Mutational analysis of a nanobody designed against a Rap1a immunity protein

The target was a Rap1a immunity protein domain-containing protein from Rhodobacterales.

Target sequence: MSAICAIYPQESAAEGFTGSEFTEWSEAGQNNYIETSVTMAGMVFSQTHPSVATCINYWYFASASGDSEVKMIRDTVEQYNTAHPSGVILAVILRECPLDS

Starting nanobody sequence: QVQLQESGGGLVQAGGSLRLSCTYSGQTSSIYAMGWFRQAPGKERETVATIRMSDGRTQYADAVKGRFTISRDNAKDTVYLEMNSLKPEDTAVYYCASFTHSVTYGFKRNWGQGTQVTVSS

All structures and binding effects described here were predicted by computation, and none was measured.

Trial 1 introduced Q59V/H101I into the nanobody. Gln59 in CDR2 had packed against target Tyr58 and hydrogen-bonded to the target backbone at Tyr58 and Ala64, while His101 in CDR3 lay against target Asn57. The variant was far inferior by the score to the starting design, which remained the current lead. No reliable binding pose emerged, possibly in part because valine cannot form side-chain hydrogen bonds.

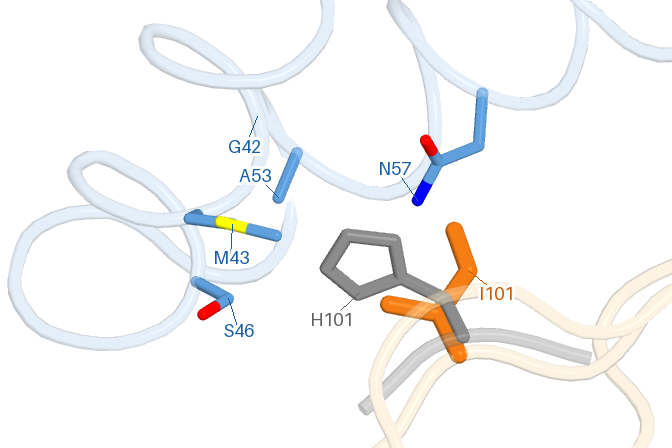
H101I is overlaid on the earlier pose, with the old side chain gray, the new one orange, and target Gly42, Met43, Ser46, Ala53 and Asn57 blue. Here and below, any dashes link polar atoms that lie close in one sampled model; the description keeps to bonds found in a majority of the models.

Trial 2, R52S/F99L, replaced CDR2 Arg52, which rested on target Tyr58, and CDR3 Phe99, which covered target Phe61 and Ala62. By the score, the pair was far inferior. Its placement was uncertain, but both smaller side chains may have provided less packing surface.

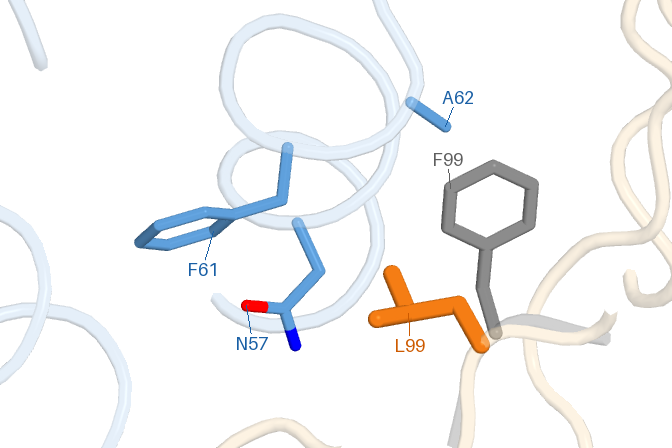
F99L is overlaid on the earlier pose beside target Asn57, Phe61 and Ala62.

Trial 3 tested Y32M/R57H. Tyr32 in CDR1 had contacted target Asn57 and hydrogen-bonded to its backbone, while nanobody Arg57 met target Tyr58 through packing and a backbone hydrogen bond. The result was inferior, with no dependable pose. Loss of the tyrosine hydroxyl was one possible cause.

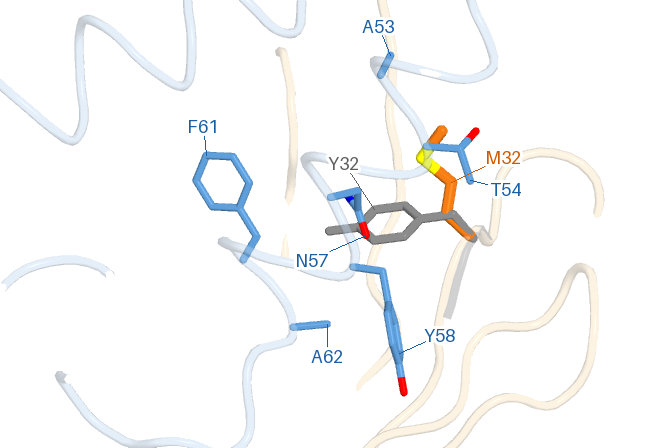
Y32M is shown among target residues including Thr54, Asn57 and Tyr58.

In trial 4, Y32H/F99L altered the rings facing target Asn57 and Phe61. This combination proved far inferior. No clear binding mode was available to explain it, although leucine at position 99 had now accompanied two large declines.

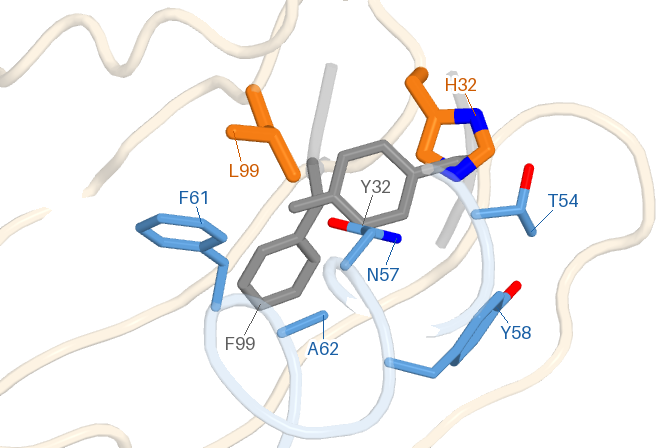
Y32H/F99L is shown near target Asn57, Phe61 and Ala62.

Trial 5, I51V/F99W, shortened CDR2 Ile51, which only grazed target Tyr58, and enlarged the ring over target Phe61 and Ala62. The score marked it inferior, and its contacts were unresolved. The decline was milder than with leucine, perhaps reflecting a preference for an aromatic ring, though the partner mutations differed.

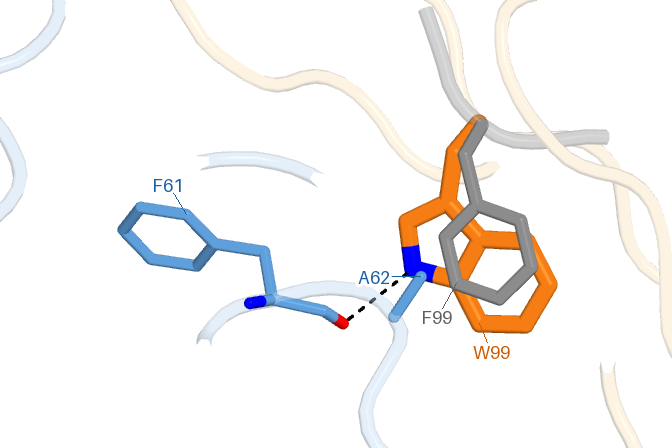
F99W is shown beside target Phe61 and Ala62.

Trial 6 applied I51H/Q59D to the marginal Ile51 and the hydrogen-bonding Gln59, both beside target Tyr58. The design was far inferior and could not be placed reliably. Aspartate lacks glutamine's amide donor and may have suited the target's backbone carbonyls poorly.

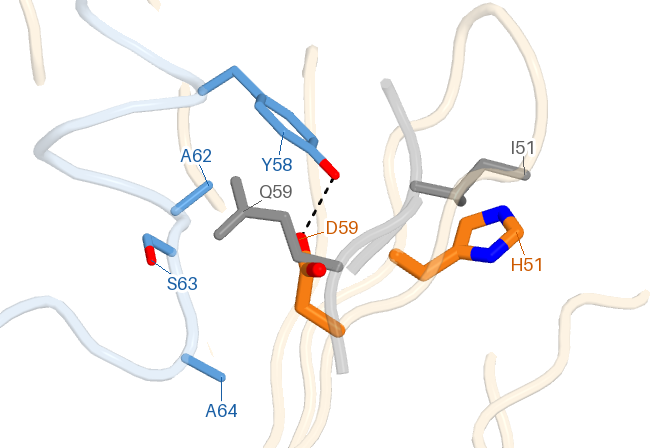
I51H/Q59D is shown with target Tyr58, Ala62, Ser63 and Ala64.

In trial 7, Y32W/G106T enlarged the ring against target Asn57 and added a side chain at CDR3 Gly106, which had brushed target Met43. It was far inferior by the score, without a well-defined pose. Crowding or reduced loop flexibility could have contributed.

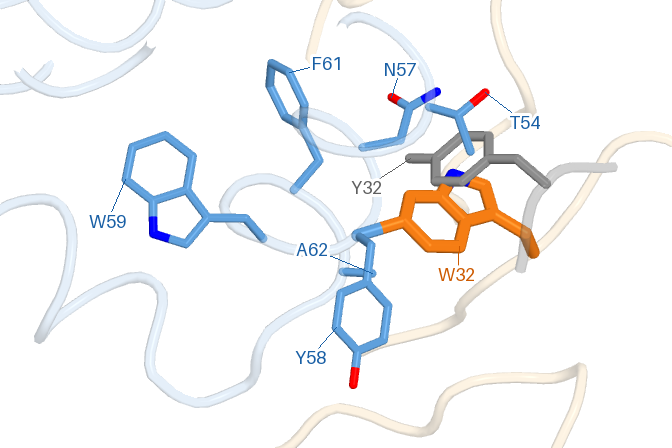
Y32W is shown among target residues including Thr54, Asn57 and Tyr58.

Trial 8, Y32I/G106E, changed the same neighbors of target Asn57 and Met43. The outcome was again far inferior and the pose uncertain. The loop may have needed glycine, but neither trial separated that from the change at position 32.

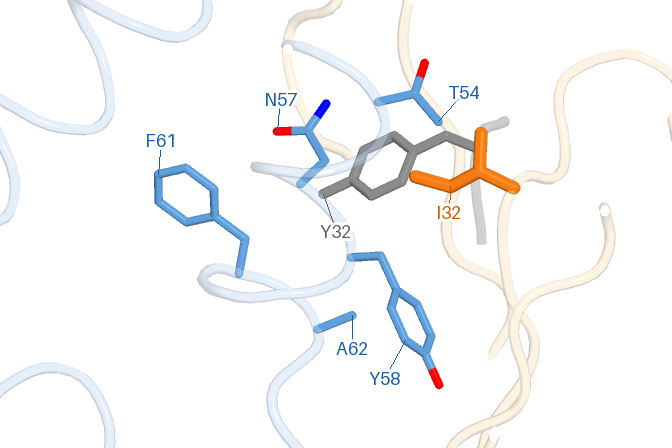
Y32I is shown near target Thr54, Asn57 and Tyr58.

Trial 9 made A33I/Q59S, replacing CDR1 Ala33 and CDR2 Gln59, both of which leaned on target Tyr58. A far inferior design resulted, with no trustworthy placement. Isoleucine may have been too bulky, or serine too short to reach the target backbone.

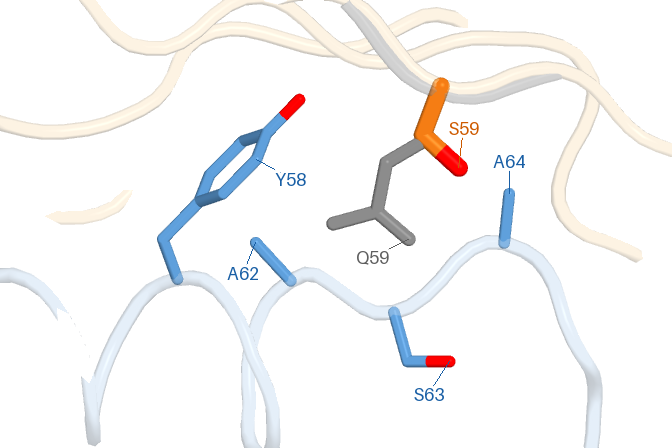
Q59S is overlaid on the earlier pose beside target Tyr58, Ala62, Ser63 and Ala64.

Trial 10, R57T/T104N, changed the arginine lying along target Tyr58 and CDR3 Thr104, which scarcely reached target Met43. It was far inferior to the current lead, still the starting design. Its contacts could not be assigned, though threonine plausibly offered the target ring less surface than arginine.

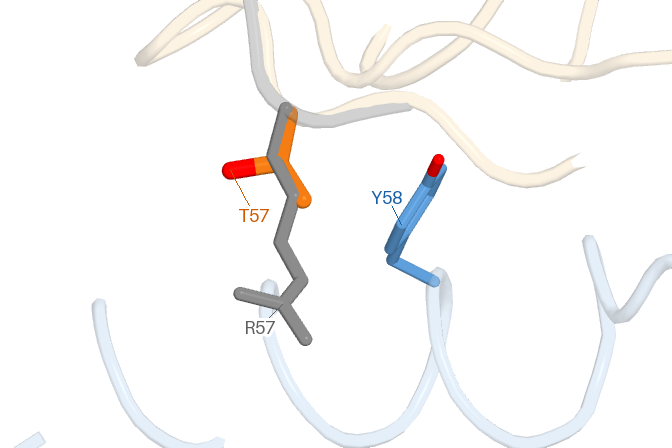
R57T is overlaid on the earlier pose beside target Tyr58.

Trial 11 tested Y32E/F107Y, replacing the tyrosine at target Asn57 and CDR3 Phe107, which had rested on target Phe61. The variant was superior by the score and became the current lead. Glu32 hydrogen-bonded to target Thr54 and Asn57 and packed against the former. Tyr107 contacted target Thr39, Gly42, Ile56, Asn57 and Phe61 and hydrogen-bonded to the backbone of target Ala53, a residue His101 now also touched. Nanobody Ala33 lost its packing, and Thr50 its hydrogen bonds, with target Tyr58. Better anchoring on the target helices probably outweighed these losses, although neither mutation was tested alone.

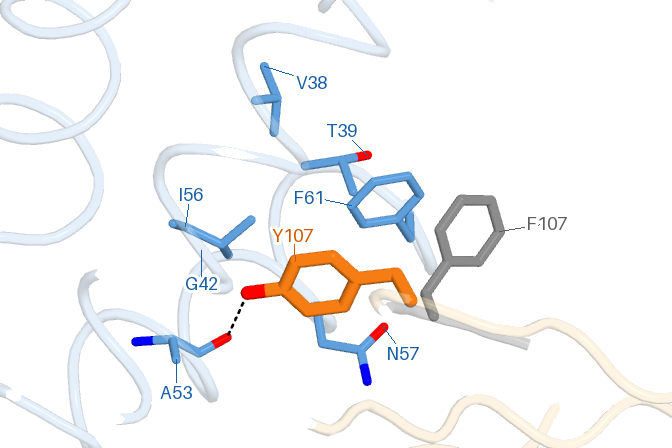
F107Y is shown with target Val38, Thr39, Gly42, Ala53, Ile56, Asn57 and Phe61.

Trial 12 introduced A33L/F99A. In the current lead, Ala33 only skimmed target Tyr58 and Ala62, while Phe99 covered target Phe61 and Ala62 and made a backbone hydrogen bond to target Asn57. The pair was far inferior and yielded no reliable pose. Removing the ring may have left a hydrophobic gap, and leucine may have crowded position 33.

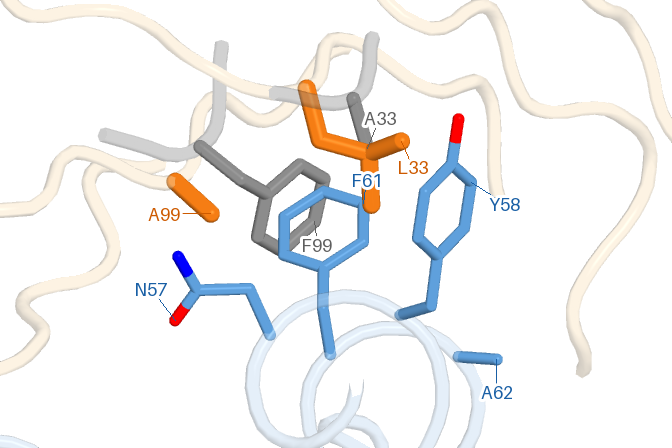
A33L/F99A is shown with target Asn57, Tyr58, Phe61 and Ala62.

Trial 13, E32D/V103F, shortened the acid bonded to target Thr54 and Asn57 and enlarged CDR3 Val103, which had touched target Gln47. Far superior by the score, this design became the current lead. Asp32 kept both hydrogen-bond partners and packed against both, while Phe103 reached target Met43 as well as Gln47. Nanobody Thr58 and Thr100 gained backbone hydrogen bonds to target Tyr58 and Asn57, respectively. The shorter acid may have allowed a closer fit, and aromatic rings pack well against methionine, but the two contributions were not separated.

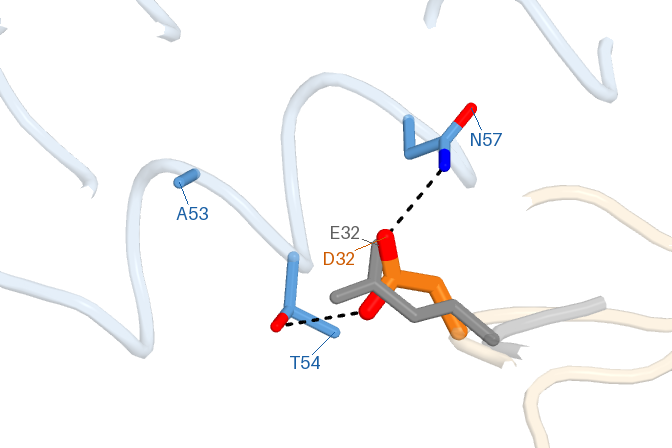
E32D is shown with target Ala53, Thr54 and Asn57.

In trial 14, Q59K/R109V replaced the glutamine bridging the target backbone at Tyr58 and Ala64, along with CDR3 Arg109, which lightly touched target Phe61. The variant was inferior to the current lead. Lys59 kept its packing and hydrogen bond with target Tyr58 but lost the bond to Ala64, and Val109 made no consistent contact. Nanobody Thr58 lost its backbone bond, although framework Thr47 gained a bond to the backbone of target Ser63. Lysine apparently replaced only part of the amide's function.

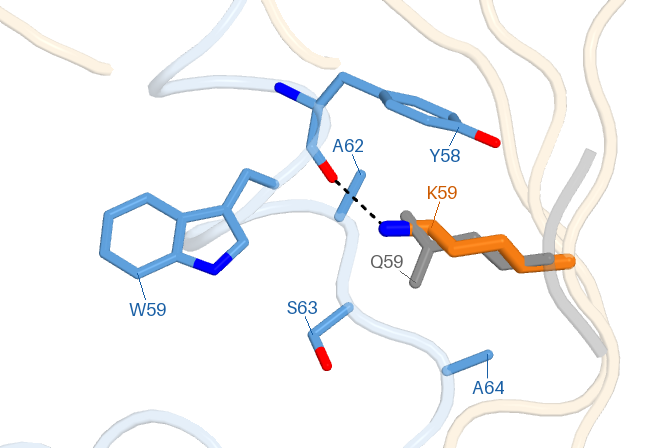
Q59K is shown with target Tyr58, Trp59, Ala62, Ser63 and Ala64.

Trial 15 made T50S/F99V. Thr50 in CDR2 had contacted target Ala62 and hydrogen-bonded to its backbone, while Phe99 lay over target Phe61 and Ala62. By the score, the result was far inferior. Ser50 preserved the threonine's interactions, whereas Val99 left both partners and touched target Asn57. Nanobody Thr100 lost its backbone bond, and His101 and Phe103 lost their packing with target Ala53 and Met43, respectively. New contacts from Ala33 to target Tyr58 and from Thr47 to target Ser63 evidently did not compensate. Loss of the ring seemed the likelier cause, though it was not isolated.

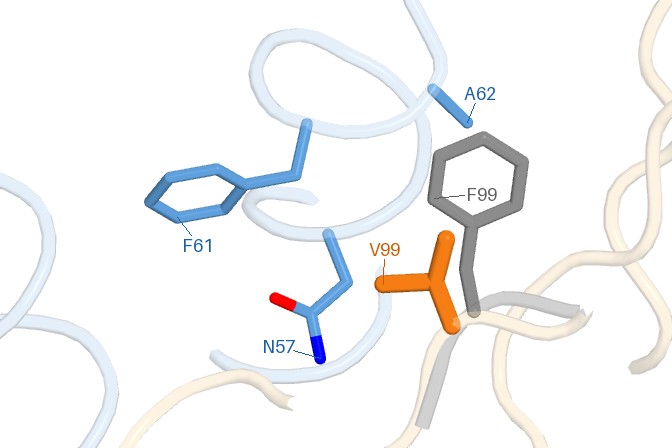
F99V is shown with target Asn57, Phe61 and Ala62.

Trial 16, A33F/H101Y, enlarged Ala33, in marginal contact with target Tyr58 and Ala62, and His101, which sat against target Ala53. It proved far inferior, and its pose was undetermined. Either ring may have exceeded the available space.

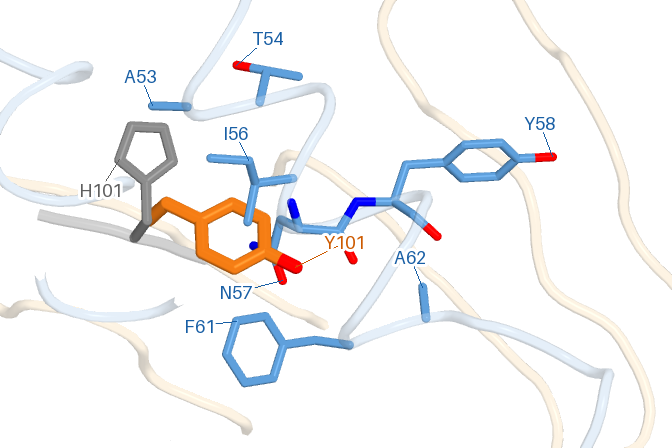
H101Y is overlaid on the earlier pose near target Ala53, Thr54, Ile56 and Asn57.

The best design came from trial 13 and carried Y32D/V103F/F107Y relative to the start. It was far superior to the starting nanobody by the score, and its interface was predicted with confidence.

Final nanobody sequence: QVQLQESGGGLVQAGGSLRLSCTYSGQTSSIDAMGWFRQAPGKERETVATIRMSDGRTQYADAVKGRFTISRDNAKDTVYLEMNSLKPEDTAVYYCASFTHSFTYGYKRNWGQGTQVTVSS

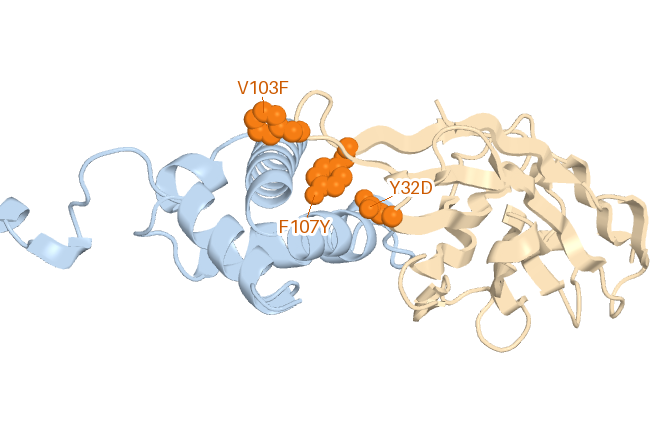
The final complex is shown with the target pale blue, the nanobody pale orange and the Y32D/V103F/F107Y side chains as orange spheres.

Because mutations came in pairs, preferences at single positions remained inferences. Along the target helices, the predictions favored a short acid at nanobody position 32 for target Thr54 and Asn57, phenylalanine at 99 over target Phe61 and Ala62, and an aromatic ring at 103 against target Met43 and Gln47. At 107 they favored tyrosine, combining broad packing with a hydrogen bond to the backbone of target Ala53. In CDR2, they favored keeping Arg52 and Arg57 against target Tyr58, Thr50 at target Ala62, and the Gln59 amide for the target backbone at Tyr58 and Ala64. Designs were disfavored when they enlarged nanobody Ala33, replaced Ile51, Gln59, Phe99, His101 or Gly106, or placed methionine, histidine, tryptophan or isoleucine at position 32.